# Mutating a minibinder against a Cof-like hydrolase

The target is a bacterial Cof-like hydrolase, and the binder is an 82-residue miniprotein.

Target sequence: MIRLIALDLDGTLLNPAGQITDETKAAIAQARQAGIKVVLSTGRSVQEAADFSAQAGCDNLSVCLGGAVLSDNATGAHLRRWDIPADVSRKVLEPCLNRDIELMIFAGEQIVLDPFSQQSLSKTFPYPVFHNAAVVSENPIAYLEEHDLPLTKIHGDWNRPAYPLEELSQLQGVELTSSNDHDFELVPAGVNKGRTLALLALLWGIPLDQCAAVGDSENDLAMLQAVGTPIAMGNGCEAVKAAARHIAPDNAHEGVAHAIRWAMEQP

Starting design: MKLVLKDDEFNILEKDDGSYPIIPSSNENYSLEPQDVKPDDPEDLLEKVKEIAKKSDDNKLTAFKVTKKGDLYKVEQKSVDV

In silico complex, binder last:
Amino acid sequence: MIRLIALDLDGTLLNPAGQITDETKAAIAQARQAGIKVVLSTGRSVQEAADFSAQAGCDNLSVCLGGAVLSDNATGAHLRRWDIPADVSRKVLEPCLNRDIELMIFAGEQIVLDPFSQQSLSKTFPYPVFHNAAVVSENPIAYLEEHDLPLTKIHGDWNRPAYPLEELSQLQGVELTSSNDHDFELVPAGVNKGRTLALLALLWGIPLDQCAAVGDSENDLAMLQAVGTPIAMGNGCEAVKAAARHIAPDNAHEGVAHAIRWAMEQP
Amino acid sequence: MKLVLKDDEFNILEKDDGSYPIIPSSNENYSLEPQDVKPDDPEDLLEKVKEIAKKSDDNKLTAFKVTKKGDLYKVEQKSVDV
């Protein structure tokens, strides 16, 4: 019997219009009424996860920043955070700044943007919860040092096809990934949604073989491989579908609602 | 589950069943041997856990489960492989 369901956000919980449908909210409520924990597991910030969790009716814990943070939605507190090693933080940021890269800097509990990134993201990613939480600094490295903030994650986007920065791929203690030919992410080594979901399940005393997870992209693979009941969205990539026990409809056709109800029927 | 006490080394949570999971707040891993403690309040519980927890180099993710037994609290380790 499934006791916990973890949901990816982009491409999974959100439909193509970026909305959580009433059918999906109803399925989440049904699962929770049956005693099943339902949580977000997302690459997005703690602030965004808290907002979407409230909209969806999810339980009070989230996996955020691709697994770098386990958070409390009600307070926004980081219950556990893994940071990029302090001795490599400048080496991460220096190659990215002043390069016309749309850069999200997650540092401690703060989101930091340089002016170029703030202006660019206001057009490409106009989500108010993100922007209201962000601090704009002309010198993000100096800002982090001045406030004694650790670097937790970066997300960079050229908004055009570009090669990965070679300087970043050679750094120790970090893991560089990308979802497409115009963006990249850098997190602490070993961080992924699967390991942090495992910690979250442990806190509830739920074994991973009683957990389901729903995802669509390669950053969900570790989570899908960790749980007893991996579910792929119909819009998911080949690797995700190959790892899944069940393929739900796509995110334009209530895939998460179907996935939740299917999971509730499993012995 | 709710956050009860936030600290630079550990966070104390509360479950509906009256138990108190405790997890590290940072990159550090810890381990401890099961034992009973007599804390006066949550801050004292945290200080007693700090006294018995030892830094660990293993790759396991760890939480400490704290269960009240009369005027004693049993502290034990729970782990998951990663």
């Amino acid at each position: 019997m499934i006791r916990l369901i973890a949901l990816d956000l982009d491409g999974t919980l959100l439909n193509p219009a970026g909305q959580i449908t009433d059918e999906t909210k109803a399925a989440i409520a049904q699962a929770r009424q049956a005693g099943i924990k339902v949580v977000l597991s997302t690459g997005r910030s703690v602030q965004e996860a808290a907002d979407f969790s409230a909209q969806a009716g999810c339980d009070n814990l989230s996996v955020c920043l691709g697994g770098a943070v386990l958070s409390d939605n009600a307070t926004g507190a980081h219950l556990r955070r893994w940071d990029i090693p302090a001795d490599v933080s400048r080496k991460v940021l220096e190659p990215c700044l002043n390069r016309d890269i749309e850069l999200m800097i997650f540092a401690g509990e703060q989101i930091v943007l340089d002016p170029f990134s703030q202006q660019s993201l206001s057009k490409t990613f106009p989500y108010p919860v993100f922007h209201n939480a962000a601090v704009v600094s002309e010198n993000p490295i100096a800002y982090l040092e001045e406030h004694d903030l650790p670097l937790t994650k970066i997300h960079g986007d050229w908004n055009r096809p570009a090669y990965p920065l070679e300087e970043l791929s050679q750094l120790q203690g970090v893991e560089l990934t990308s979802s497409n030919d115009h963006d990249f992410e850098l997190v602490p080594a070993g961080v992924n949604k699967g390991r942090t979901l495992a910690l979250l399940a442990l806190l509830w005393g739920i074994p991973l073989d009683q957990c389901a997870a729903v995802g669509d992209s390669e950053n969900d693979l570790a989570m899908l491989q960790a749980v007893g009941t991996p579910i792929a969205m119909g819009n998911g990539c080949e690797a995700v579908k190959a790892a899944a026990r069940h393929i739900a409809p796509d995110n334009a056709h209530e895939g998460v609602a179907h996935a939740i109800r299917w999971a509730m029927e499993q012995p | 589950m709710k956050l009860v006490l936030k600290d630079d080394e550990f966070n104390i949570l509360e479950k509906d069943d009256g138990s108190y999971p405790i997890i590290p707040s940072s990159n550090e891993n810890y381990s401890l041997e099961p034992q009973d403690v007599k804390p006066d309040d949550p801050e004292d519980l945290l200080e007693k856990v700090k006294e018995i927890a030892k830094k660990s180099d293993d790759n396991k993710l760890t939480a400490f489960k704290v269960t009240k037994k009369g005027d004693l609290y049993k502290v034990e380790q729970k782990s998951v492989d990663v």

Every structure and binding outcome here comes from computation, not measurement.

The binder lays its strands across a largely hydrophobic surface. Its L3, L13 and I23 gather around target L79, while its L61, K78, V80 and V82 rest on the target helix bearing R195, A198, L199 and L202. Binder K6, N11 and N27 hydrogen-bond to the backbone of target H78, L79 and D83, respectively. Each design below mutates the incumbent, the best design so far, and is compared with it.

## L3→F + K15→T + N29→Q

Our calculations indicate that this combination strongly disfavors complex formation. In the incumbent, L3 packs against target L79, K15 lies on target W204, and N29 grazes target R80. The mutant has no reliable pose, so crowding by phenylalanine and the shorter reach of threonine are only possible explanations.

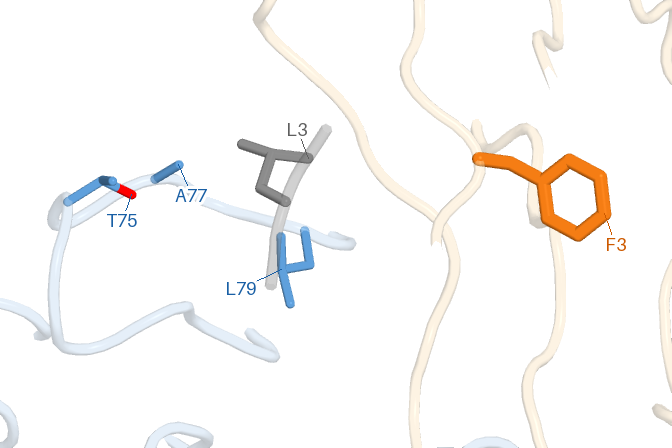
L3→F overlaid on the incumbent's pose near target T75, A77 and L79, with the old side chain gray, the new one orange and target residues blue. The close-ups each come from a single predicted structure, whose polar contacts are dashed; a bond that most other predictions lack is treated as absent in the text.

## N11→L + S79→N

The model suggests that this pair leaves affinity far lower. Binder N11, on the second strand, hydrogen-bonds to the backbone of target L79, which a leucine side chain cannot do. Binder S79 only brushes target L202. With no dependable pose, the missing bond is a suspect rather than a proven cause.

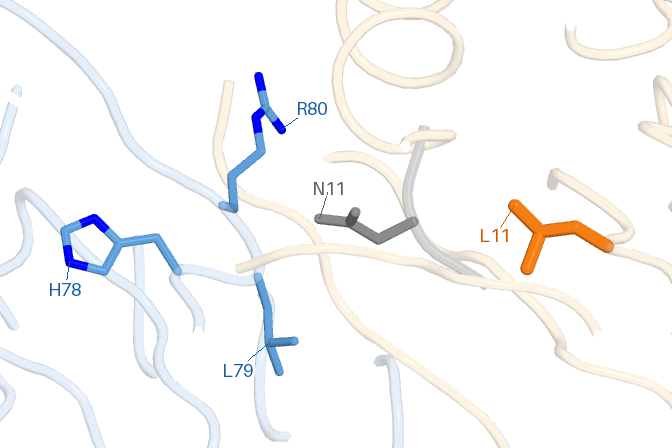
N11→L overlaid on the incumbent's pose beside target H78, L79 and R80.

## S79→V + V80→K

Swapping in these residues is expected to give a much weaker binder, and its placement is uncertain. Binder V80, on the last strand, sits against target A198. Lysine would bring a long, charged chain to this nonpolar spot, plausibly a larger disturbance than changing the peripheral S79.

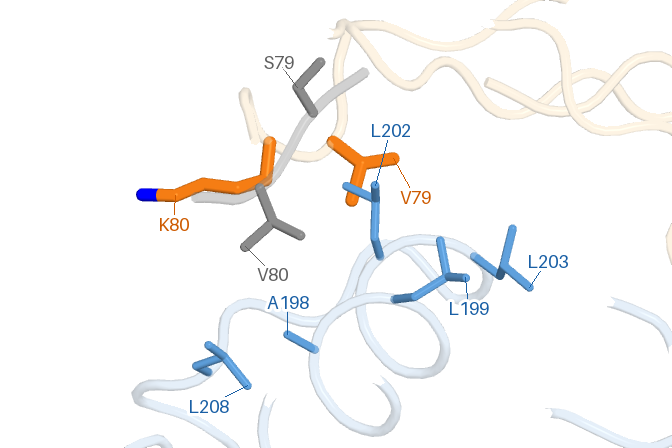
S79→V + V80→K overlaid on the incumbent's pose near target A198, L199, L202 and L203.

## L13→E + I23→M

Complex formation is computed to be strongly disfavored by this pair. Binder L13 and I23 both pack against target L79 and L203. Burying glutamate among leucines should be costly, and methionine is more flexible than isoleucine, but no convincing pose emerges to test either idea.

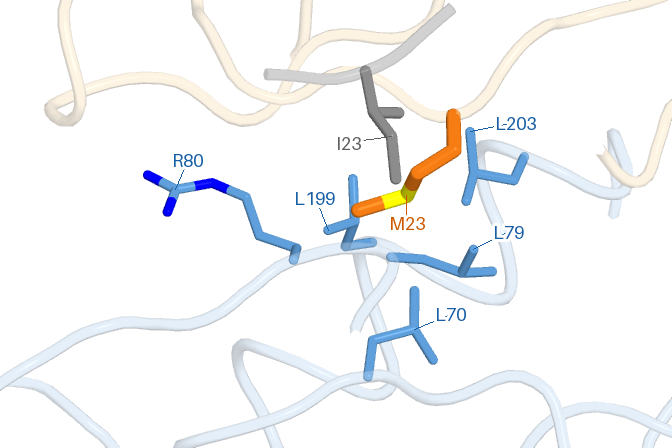
I23→M near target L70, L79, R80, L199 and L203.

## L13→V + N29→D + S79→F

Modelled affinity drops sharply with these mutations, and the binder has no settled position. Valine may be too short to span target L79 and L203 as L13 does. Aspartate adds charge near target R80 and phenylalanine adds bulk near target L202, so the effects cannot be separated.

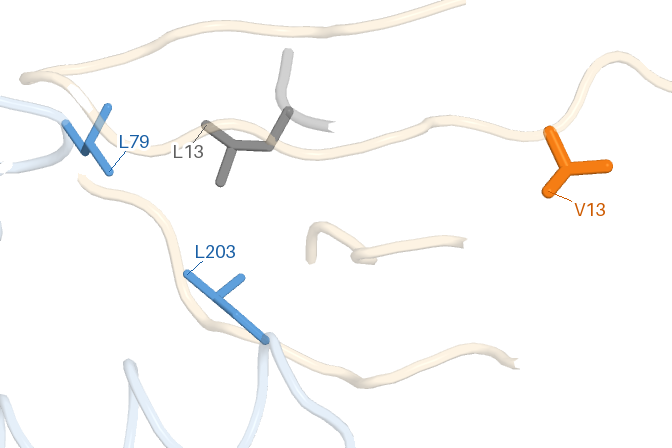
L13→V overlaid on the incumbent's pose beside target L79 and L203.

## L61→I + V82→A

This swap is predicted to leave an about equally good binder. Binder I61 keeps leucine's contacts with target R195 and L199 but loses target W82. A82 only skims target R195, where valine packed, and binder K15 leaves target W204. These contacts apparently have some slack. The incumbent stays.

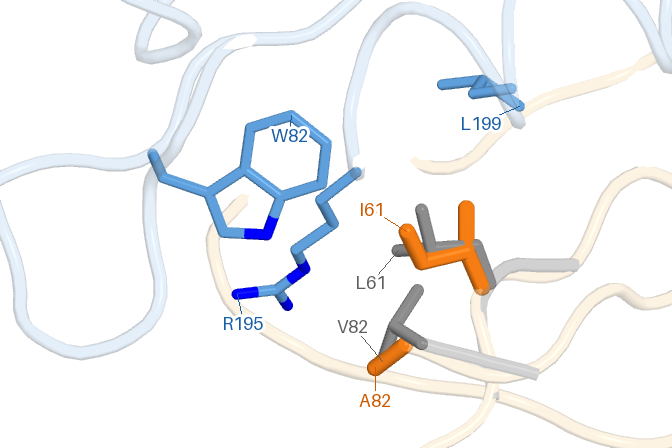
L61→I + V82→A near target W82, R195 and L199.

## L3→F + N11→H

Our calculations indicate that this pair heavily disfavors binding. Both positions meet target L79, L3 by packing and N11 through a backbone hydrogen bond. The rings may not fit there, although the lack of a trustworthy pose leaves this an inference.

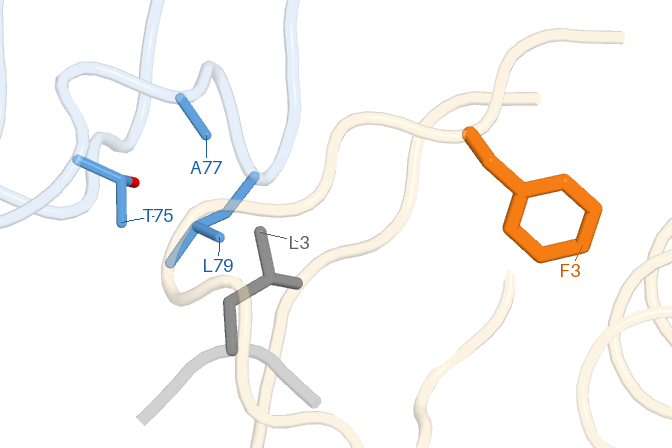
L3→F overlaid on the incumbent's pose near target T75, A77 and L79.

## N11→E + L13→M + L61→I

The model puts affinity far lower for this set and cannot place the binder with confidence. L61→I was tolerated alongside V82→A, so suspicion falls on the other mutations. Glutamate cannot donate a hydrogen bond to the backbone of target L79, and methionine reshapes the packing against that residue.

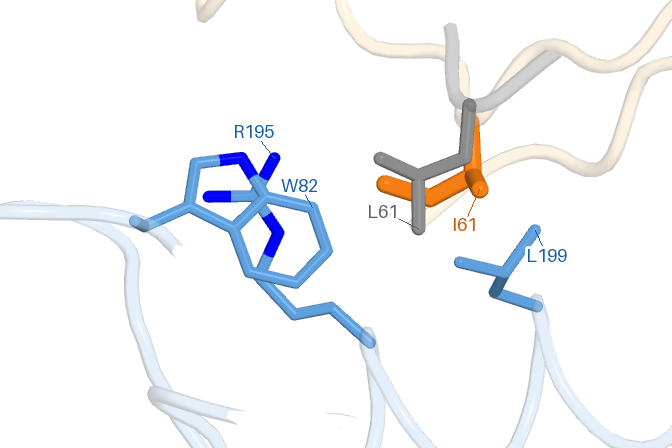
L61→I near target W82, R195 and L199.

## L3→I + N29→Q + S79→D

These substitutions are expected to make a much weaker binder. I3 still packs on target L79, Q29 grazes target R80 and W82, and D79 loses serine's faint contact with target L202. Binder N27 gains packing on target D83, while M1 loses its backbone hydrogen bond to target N60. Such modest shifts do not explain so large a drop.

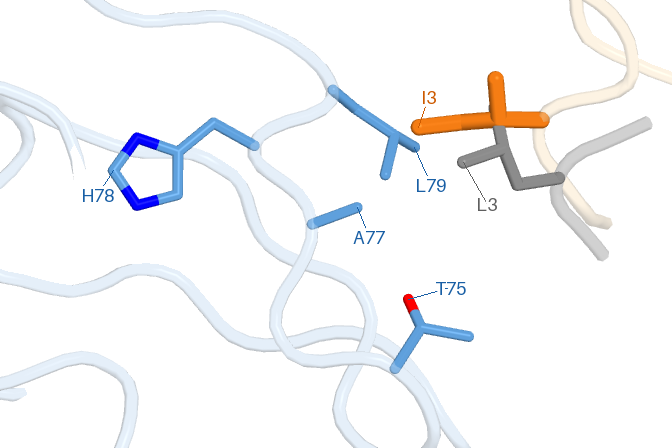
L3→I near target T75, A77, H78 and L79.

## L3→V + N11→S

The calculations indicate that this pair favors complex formation. V3 keeps target L79 and also packs against target D72. S11 preserves the hydrogen bond to the backbone of target L79 and adds packing on that residue. Elsewhere, binder K6 packs on target H78, and binder S25 forms a backbone-to-backbone hydrogen bond with target R81.

The smaller side chains may let the binder seat more closely, though neither can be credited alone. Both are carried forward in the new incumbent.

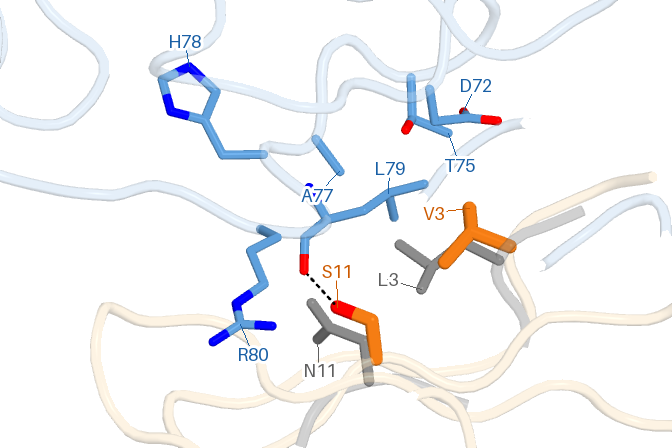
L3→V + N11→S near target D72, H78, L79 and R80.

## L13→I + P24→K

The model suggests that these mutations leave affinity much lower, with no credible pose. Isoleucine shifts the branch point of the side chain facing target L79 and L203. Binder P24 packs on target R80 and hydrogen-bonds to it through the backbone. Lysine would remove that rigid ring and put like charges together.

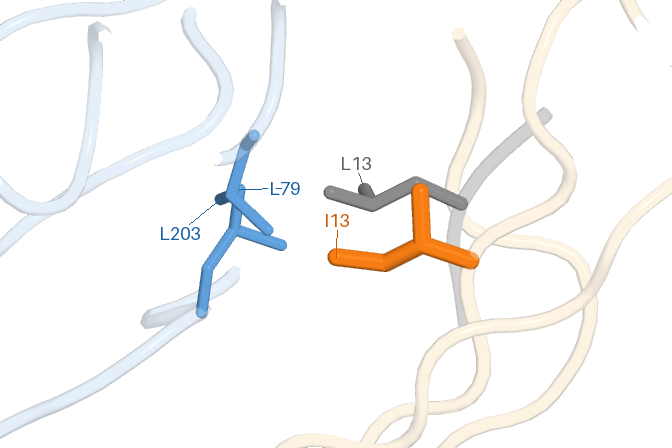
L13→I beside target L79 and L203.

## S11→F + N27→M + V80→W

Swapping in this set is predicted to weaken binding greatly, and the docking is unresolved. The side-chain hydrogen bonds from binder S11 and N27 to the backbone of target L79 and D83 cannot survive these replacements. Tryptophan may also overfill the space V80 occupies against target A198 and L202.

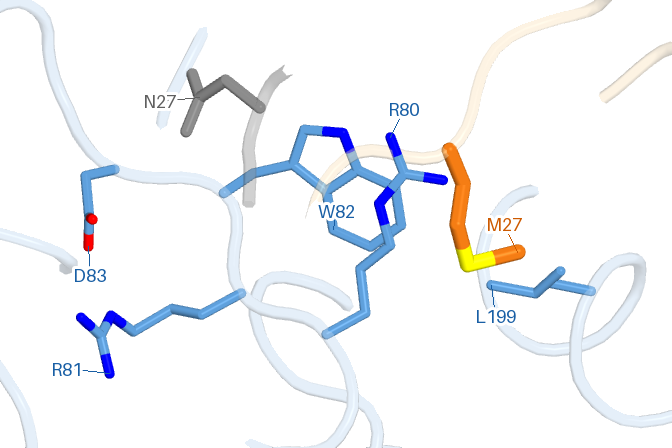
N27→M overlaid on the incumbent's pose near target R80, R81, W82 and D83.

## K2→Y + S26→A

Our calculations find this pair strongly unfavorable for the complex and yield no reliable pose. Binder K2 only brushes target N60 and D72. Binder S26 bonds to target R80 through its backbone, which alanine retains. The contacts do not explain this outcome.

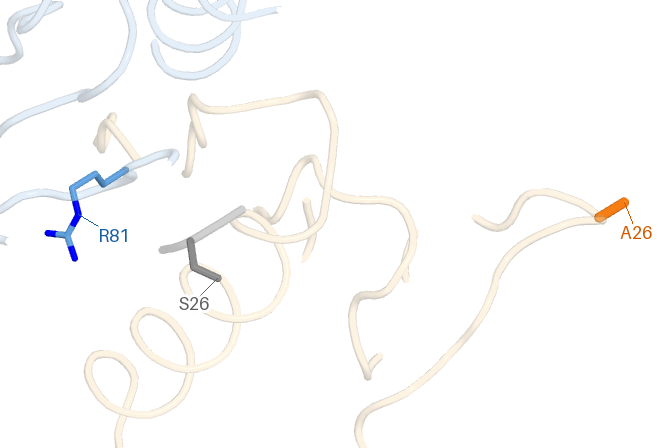
S26→A overlaid on the incumbent's pose beside target R81.

## K15→L + E28→Q + K38→N

Predicted affinity falls steeply with this combination. K15 hydrogen-bonds to the backbone of target L203 and packs on target W204, whereas leucine scarcely reaches either. Q28 loses the backbone bond to target R80, and position 38 makes no lasting contact in either form. Binder N29 also loses its bond to target R80, and M1 lets go of target N60 and L203. The interface appears to loosen in several places.

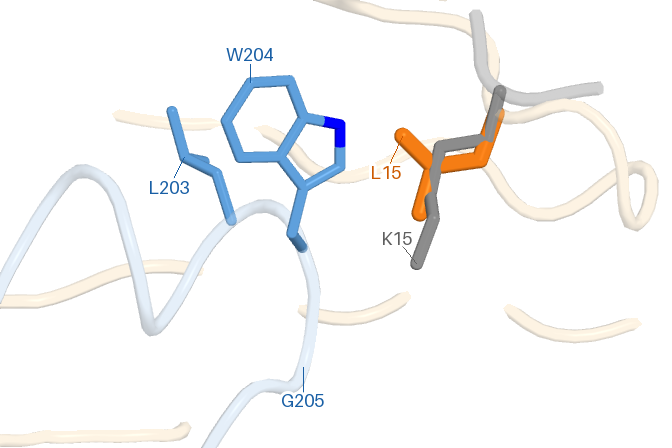
K15→L near target L203, W204 and G205.

## I23→N + N27→T

This exchange is expected to leave a far weaker binder. N23 gains a hydrogen bond to the backbone of target L79 and packs on target R80 and L203, but gives up packing on target L79 and L199. T27 keeps its contacts with target W82 and D83 and adds a backbone bond with target R81. Binder M1 and K15 lose their bonds to target N60 and L203. The new hydrogen bonds seemingly cannot repay these losses.

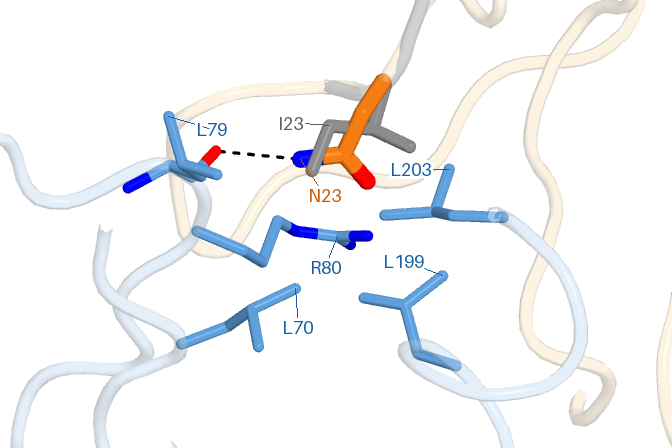
I23→N near target L70, L79, R80, L199 and L203.

## A63→P + V80→T

The calculations indicate that this pair strongly disfavors association, leaving the pose uncertain. Binder A63 and V80 both pack against target L202. Proline removes a backbone hydrogen-bond donor and may distort the fifth strand, while threonine brings a hydroxyl to a nonpolar contact.

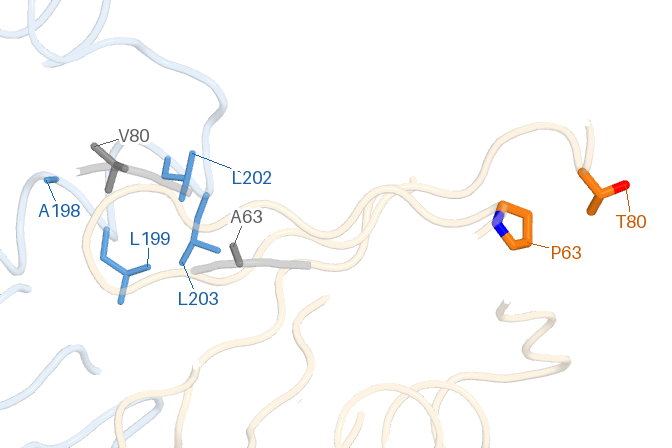
A63→P + V80→T overlaid on the incumbent's pose near target A198, L199, L202 and L203.

## P21→A + N29→D + Q77→R

The model suggests that these mutations leave affinity higher. Binder D29 turns a hydrogen bond with target R80 into a salt bridge. A21, like proline, only grazes target L203, and position 77 still has no steady contact. Binder N27 gains a backbone bond to target R80, while I23 loses target L199.

The salt bridge is the likeliest contributor, but it is not isolated, and N29→D earlier accompanied a large loss with L13→V + S79→F. All three mutations are carried forward.

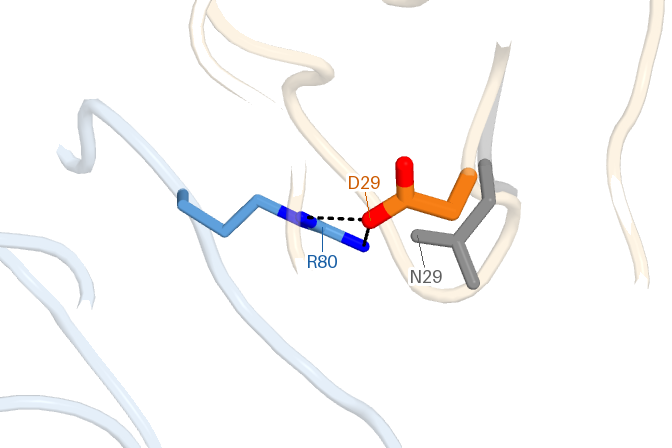
N29→D beside target R80.

## The resulting complex

The best design carries L3→V + N11→S + P21→A + N29→D + Q77→R. Its interface is modelled with confidence, and it is predicted to bind far better than the starting design.

Final design: MKVVLKDDEFSILEKDDGSYAIIPSSNEDYSLEPQDVKPDDPEDLLEKVKEIAKKSDDNKLTAFKVTKKGDLYKVERKSVDV

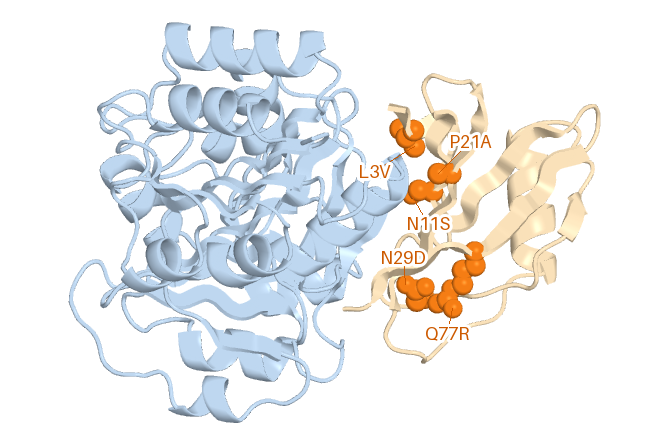
The whole final complex, with the target pale blue, the binder pale orange and side chains that differ from the start as orange spheres.

## What this target wants

The predictions favor aliphatic packing around target L79 and L203, supplied by binder V3, L13 and I23. Along the target helix, they favor compact nonpolar A63 and V80, with some latitude at binder positions 61 and 82.

Polar contacts complete the interface. The favored binder has a small hydrogen-bonding serine at 11, a long lysine at 15, and P24 and the following loop against target R80 through D83, with aspartate at 29 facing R80.

The predictions argue against bulky residues at binder positions 3, 11 and 80, polar ones at 23 and 80, and replacing L13 even conservatively. Since every design changes several residues, these preferences remain inferences from combinations.